# A nanobody interface with an archaeal aspartate kinase

Target, aspartate kinase from Archaea: MEAPKVKSSAAELTRRYIDRHPSIRDCISKDLINYSSLSRLIMKELGIKNEEAVLAASRRYAMKLAKTDAEGAIIDLFEQSRLELRTRICIVVAKNEWIVLKNLDDVVKKFLAEKSTMQVLQSTNAITVISEDKHLPDITKAIGGDHIITVKENLAEITVKSPPDIEETPGAFTYLMTMLSEQDINLVEAVSCYTDTIFIVSREDMMPAFDILSKVIEGRIIPNDSH

Starting nanobody (VHH), numbered sequentially rather than by an antibody scheme: QVQLVETGGGLVQPGGSLRLSCTASGFTFSVYFMNWVRQAPGKGLEWLSGISPTSGYTYYADSVKGRFTISRDNAKNTLYLQMNSLQPDDTAVYFCARSLNPGSPDEMDYWGQGTQVTVSS

Predicted starting complex, target first:
Amino acid sequence: MEAPKVKSSAAELTRRYIDRHPSIRDCISKDLINYSSLSRLIMKELGIKNEEAVLAASRRYAMKLAKTDAEGAIIDLFEQSRLELRTRICIVVAKNEWIVLKNLDDVVKKFLAEKSTMQVLQSTNAITVISEDKHLPDITKAIGGDHIITVKENLAEITVKSPPDIEETPGAFTYLMTMLSEQDINLVEAVSCYTDTIFIVSREDMMPAFDILSKVIEGRIIPNDSH
Amino acid sequence: QVQLVETGGGLVQPGGSLRLSCTASGFTFSVYFMNWVRQAPGKGLEWLSGISPTSGYTYYADSVKGRFTISRDNAKNTLYLQMNSLQPDDTAVYFCARSLNPGSPDEMDYWGQGTQVTVSS
């Protein structure tokens, strides 16, 4: 009789496998899983021989998941959120150089005085300016053409404005990203700023993206209450 | 090494049409506004039309609105001007020019050599 190897148990390996596969967890939470079939898949992929151990672990996982209402907390959060849509949005990507930020100073002051929105994002590789198309000349002139990497214009901005609870709600941002990616919506930019979640999409993707987010948040297009 | 080269000028009868092209090299074409400006014999520079970096917006002087159409193809680094309903007073040298702000010759830092357009019977 061979001594057993010192390894993670079949139960632990099963739990880790399901942890790594969000689609399987989603189907478990919706009671859509044939556990015999799932167990055989896990056994095959991980080289586990003990089907009874894998099956028991899978069912135990499902029972623990049923006691958790994390998706319900996300849904409650988004029921208290609202959408804003802005059109005619531009993005200017510039080299990450201090002179670019310095030269944008007067533009930032102007936009604050006009109450225009402007996002300036800095990474190690680039400075990204998001603003309205009408401001594109001011931004490009301030930065200078030799410092500009790319320009995009006529984009759409969709903002999910949430209550403060979003900062304490794990997975809220990921939930929105997943819903958009399942419909092949390409995000030009995605920014989380305090309680605002901001998505920039192409003009062609504007209405599909807004429709998806509306269904997630309110199940309907936002009522006409613009101010 | 910035170069702008206009082509497509020539002689055309009144009411006729021409399409001008401007091929750009030596810079990142897709981040600049592009413009058409003309100079009639004995006259100053007249800005005609401008287009934003990715064609989101087009701009026209009142004198050509409805008759001229500006466009660009960033994959070919080429600017275009479709000119319809040409009249003798459209006779001029036509220049393409780049800018970071459309609408005034003062805002243009590099110019092509120009192409002659003559509208005559």

Nothing was tested at the bench: all structures and effects on binding are a model's predictions.

## CDR residues facing target P137, T140 and E153

The first candidate combined S52Y in CDR2 with L100N in CDR3 and, in silico, greatly underperformed the starting design, which remained the template (the best design so far). Binder S52 had donated a hydrogen bond to target E153, while binder L100 had rested against target T140, K141, G144 and G145. The candidate could not be placed reliably on the target, so its contacts were unknown. Either the added bulk at 52 or the added polarity at 100 could have been responsible, and this pair did not separate them.

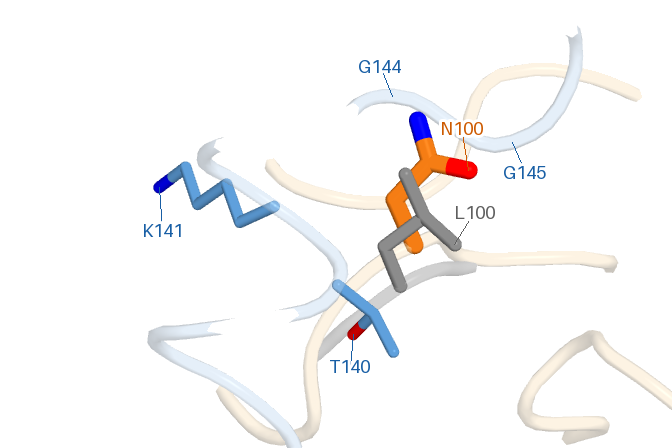
L100N, overlaid on the template's pose, with the old side chain in gray, the new one in orange and target T140, K141, G144 and G145 in blue. Only one of the repeated predictions is pictured each time, with dashes for its possible hydrogen bonds; some don't hold up in repeat predictions, and the text doesn't count them.

F33R, in CDR1, was predicted to be very harmful. The ring of binder F33 had lain against P137 in a target helix, a favorable pairing of aromatic and proline rings. With arginine, no dependable complex emerged, plausibly because a flexible, charged side chain was a poor cover for this nonpolar patch.

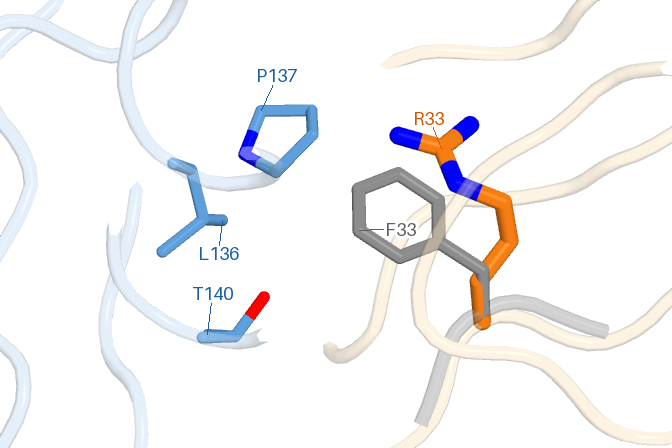
F33R beside target L136, P137 and T140.

## CDR2 and the surface around target E153

G56E underperformed the template by a wide margin in silico. Binder G56 had only grazed target E153, and the position of the substituted nanobody was uncertain. A new carboxylate so close to that glutamate could have been repelled, or the loop may have needed a backbone conformation that only glycine adopts easily.

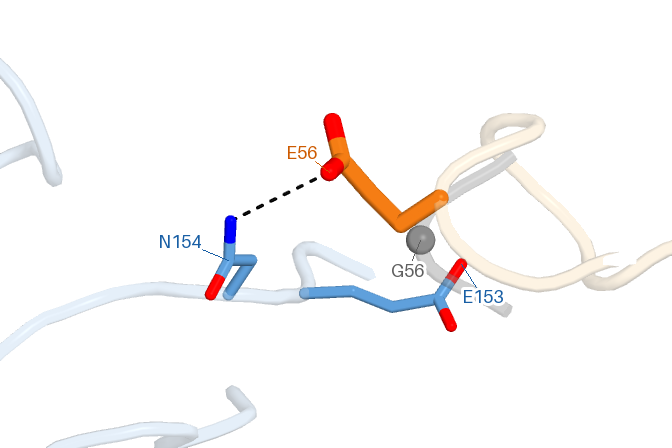
G56E near target E153 and N154.

The next substitution, P53I, was predicted to do substantial harm. Binder P53 had nestled against target L136 and V151, whereas the isoleucine variant had no well-defined binding mode. Since isoleucine is also nonpolar, hydrophobicity alone seemed insufficient. Proline's compact ring, or its restraint on the CDR2 backbone, probably mattered.

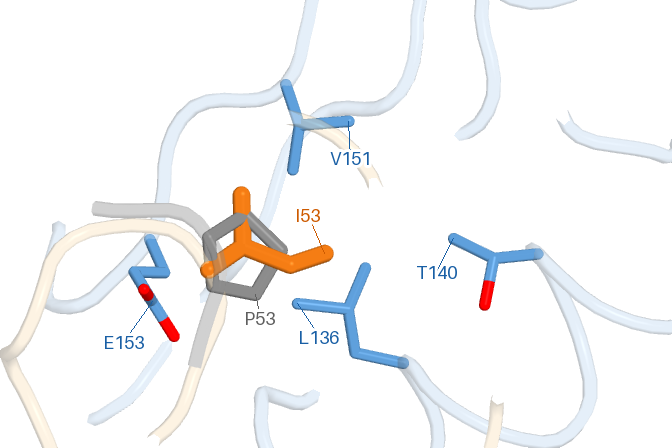
P53I with target L136, T140, V151 and E153.

G56D was predicted to be strongly harmful. As with glutamate, the glancing contact between binder G56 and target E153 gave way to a complex too uncertain to interpret. Shortening the acidic side chain thus brought no rescue. Because both replacements added a negative charge and removed glycine, repulsion and backbone strain remained competing explanations.

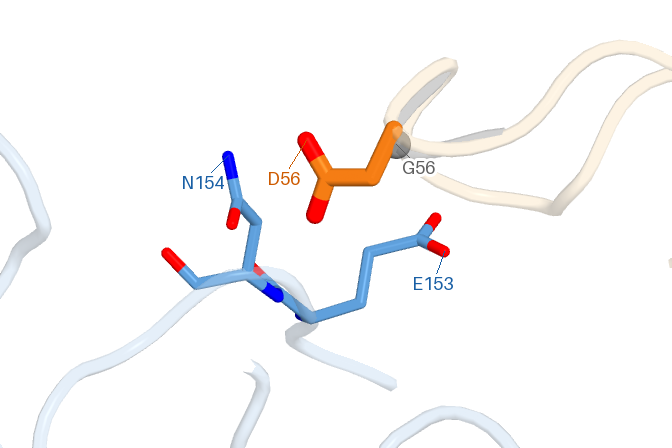
G56D, overlaid on the template's pose, near target E153 and N154.

A candidate carrying S52Y and S55Y fell far short of the template in silico. Both binder serines had been next to target E153, with S52 forming a hydrogen bond and S55 making only marginal contact. No trustworthy contacts could be assigned to the tyrosines. Two large rings may have crowded the loop, although neither could be blamed individually.

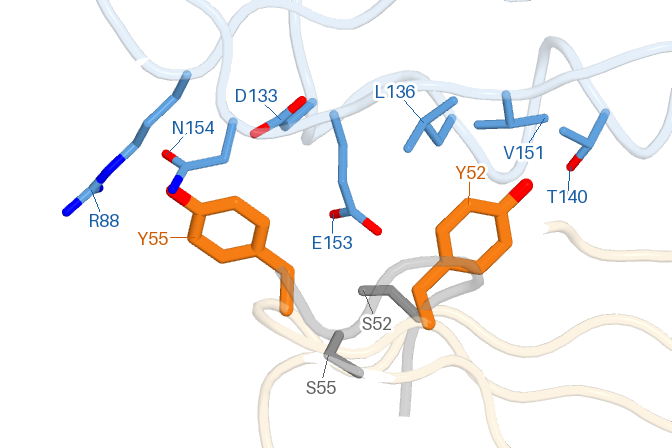
S52Y and S55Y amid target residues including D133, L136, V151 and E153.

For T54Y, the prediction was again severe harm. Binder T54 had lain against target E153 and formed hydrogen bonds to it through both backbone and side chain. The tyrosine variant found no convincing placement, perhaps because its ring was too large to let the CDR2 backbone approach the glutamate.

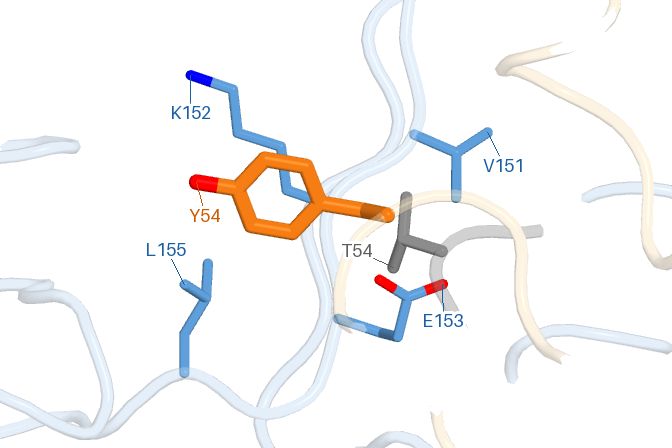
T54Y beside target V151, K152, E153 and L155.

T54A, paired with N101I in CDR3, outperformed the starting design in silico, and both substitutions entered the template. Binder A54 lost threonine's side-chain hydrogen bond to target E153 but kept the backbone bond and the close packing. Binder N101 had contacted target P137; I101 instead leaned on target K141, and binder P102 came into contact with the target proline.

The hydroxyl at 54 therefore appeared dispensable in this setting, which supported size as the problem with tyrosine. Isoleucine may have suited the aliphatic stem of the lysine, but the gain could be credited only to the two substitutions together.

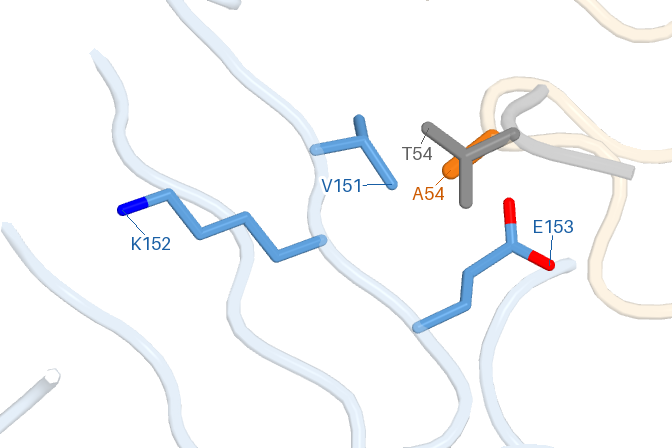
T54A beside target V151, K152 and E153.

## CDR1 beside target G145 and V151

Y32I heavily underperformed the new template in silico. Binder Y32 had covered target G145, and with isoleucine the model could not settle on a complex. Glycine leaves the neighboring backbone exposed, and a flat aromatic ring probably reached and fitted that surface better than a shorter, branched side chain.

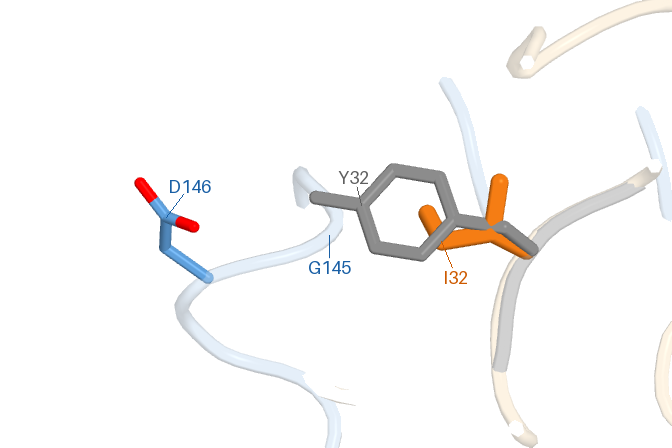
Y32I next to target G145 and D146.

Together, S30M in CDR1 and S52I in CDR2 were predicted to be highly harmful. Binder S30 had merely brushed target V151, whereas binder S52 had supplied a hydrogen bond to target E153 that an isoleucine side chain cannot make. The new arrangement was unreliable. Suspicion fell on position 52, whose replacement had accompanied earlier losses, but a contribution from methionine could not be excluded.

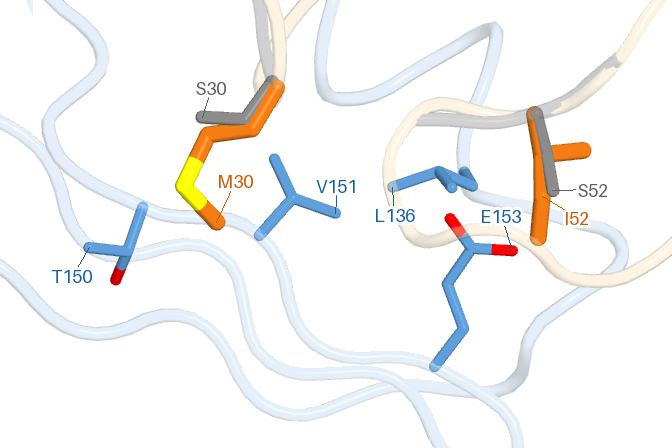
S52I and S30M, overlaid on the template's pose, with target L136, T150, V151 and E153.

S30G was predicted to be harmless but of no clear benefit, and it was not retained. Like serine before it, binder G30 only skimmed target V151. The serine side chain apparently contributed little at this edge of the site.

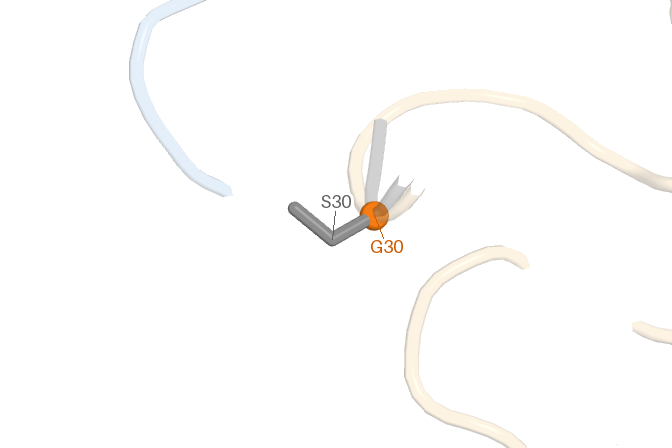
S30G, with no target residue close enough to be drawn.

## The flanks at target D133 and G145

Y57L, in CDR2, was predicted to be helpful and joined T54A and N101I in the template. Binder Y57 had both packed against target D133 and formed a hydrogen bond with it. Leucine kept only the packing, while in CDR3 binder I101 gained a contact with target P137. A hydrogen bond to a surface carboxylate competes with water and may have been worth little here. The smaller side chain possibly let the nanobody sit more snugly against the helix.

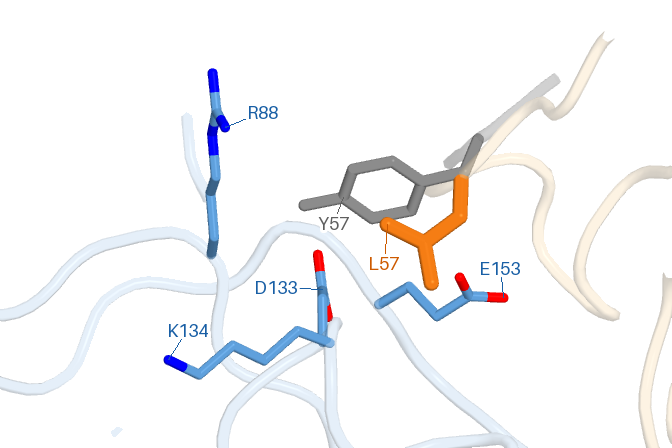
Y57L with target R88, D133, K134 and E153.

The combination of Y32K and S52H performed far below the template in silico. It removed both the binder ring that had covered target G145 and the binder hydroxyl that had bonded to target E153, and no credible binding geometry resulted. The loss agreed with earlier candidates altered at either position, without showing how much each substitution cost.

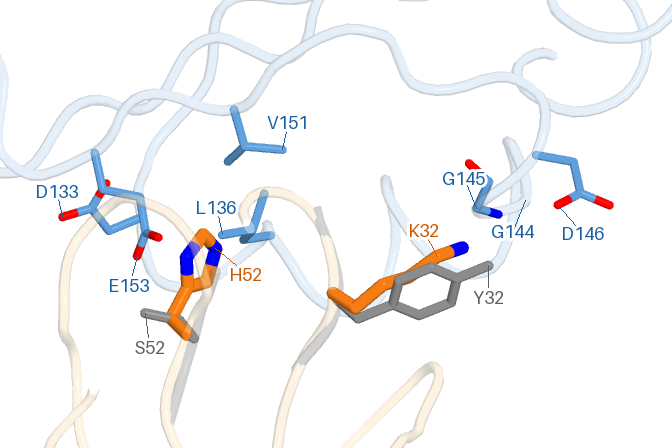
S52H and Y32K, overlaid on the template's pose, with target residues including G145, D146 and E153.

L100N, this time alone, outperformed the template in silico and was kept. In the template, binder L100 had made a backbone hydrogen bond to target T140 and packed against T140, K141 and G144. Asparagine preserved that bond and the G144 contact, gave up the other packing, and added a hydrogen bond to the backbone of target G145. Nearby, binder V31 reached target G145, and binder Y32 formed hydrogen bonds to both the backbone and side chain of target D146. Binder P53 lost its contact with target L136.

A small amide plausibly suited the exposed backbone around the two target glycines and left CDR1 better placed. The result also pointed to S52Y as the likelier source of harm in the first candidate, although the template had changed in between.

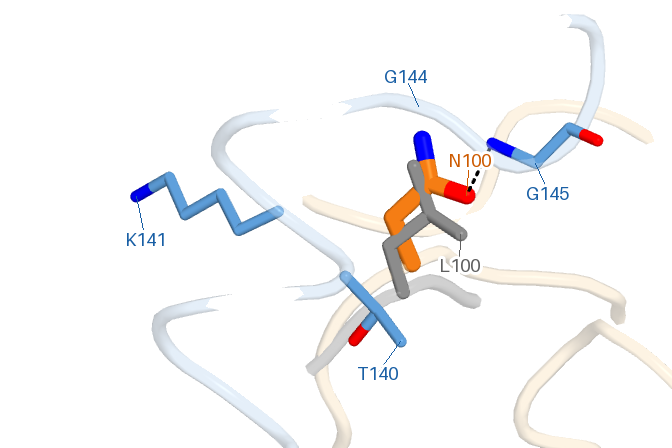
L100N beside target T140, K141, G144 and G145.

## The interface as a whole

The best design carried T54A, Y57L, L100N and N101I. It far outperformed the starting nanobody in silico, and its interface was predicted with confidence.

Final sequence: QVQLVETGGGLVQPGGSLRLSCTASGFTFSVYFMNWVRQAPGKGLEWLSGISPASGLTYYADSVKGRFTISRDNAKNTLYLQMNSLQPDDTAVYFCARSNIPGSPDEMDYWGQGTQVTVSS

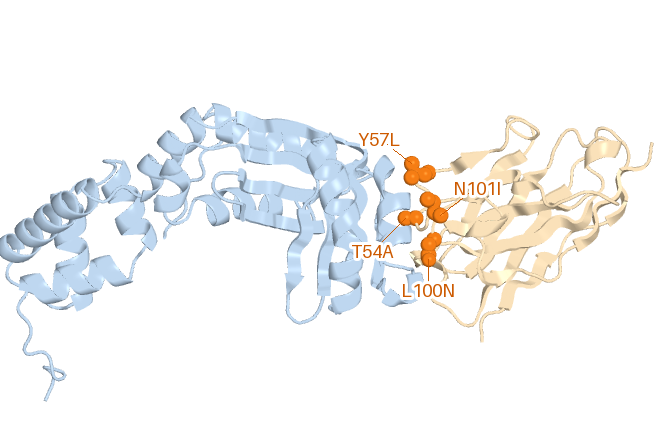
The final complex, with the target in pale blue, the binder in pale orange and the side chains that differ from the start as orange spheres.

The predictions favored a binder that met target E153 with a compact CDR2. Binder S52 supplied a side-chain hydrogen bond, A54 and G56 bonded through their backbones, and P53 rested on target V151. Along the target helix, the favored side chains were mostly nonpolar: binder L57 against D133, F33 against L136, P137 and T140, I101 against P137 and K141, and P102 against P137.

Around target G144, G145 and D146, the preference was for hydrogen-bonding groups, namely an amide at binder position 100 and a tyrosine at 32. Binder V31 lay across target G145, I148, T150 and V151, and binder E107 formed a salt bridge with target K141, though neither was varied to test its importance.

The predictions argued against acidic residues at binder position 56, a bulky ring at 54, arginine at 33, and isoleucine at 32 or 53. Larger residues at 52 also looked unfavorable, but were tried only alongside other substitutions. Overall, the model favored small residues at the CDR2 tip, aromatic rings in CDR1, nonpolar packing around target P137 and polar partners for the exposed target backbone at G145 and D146.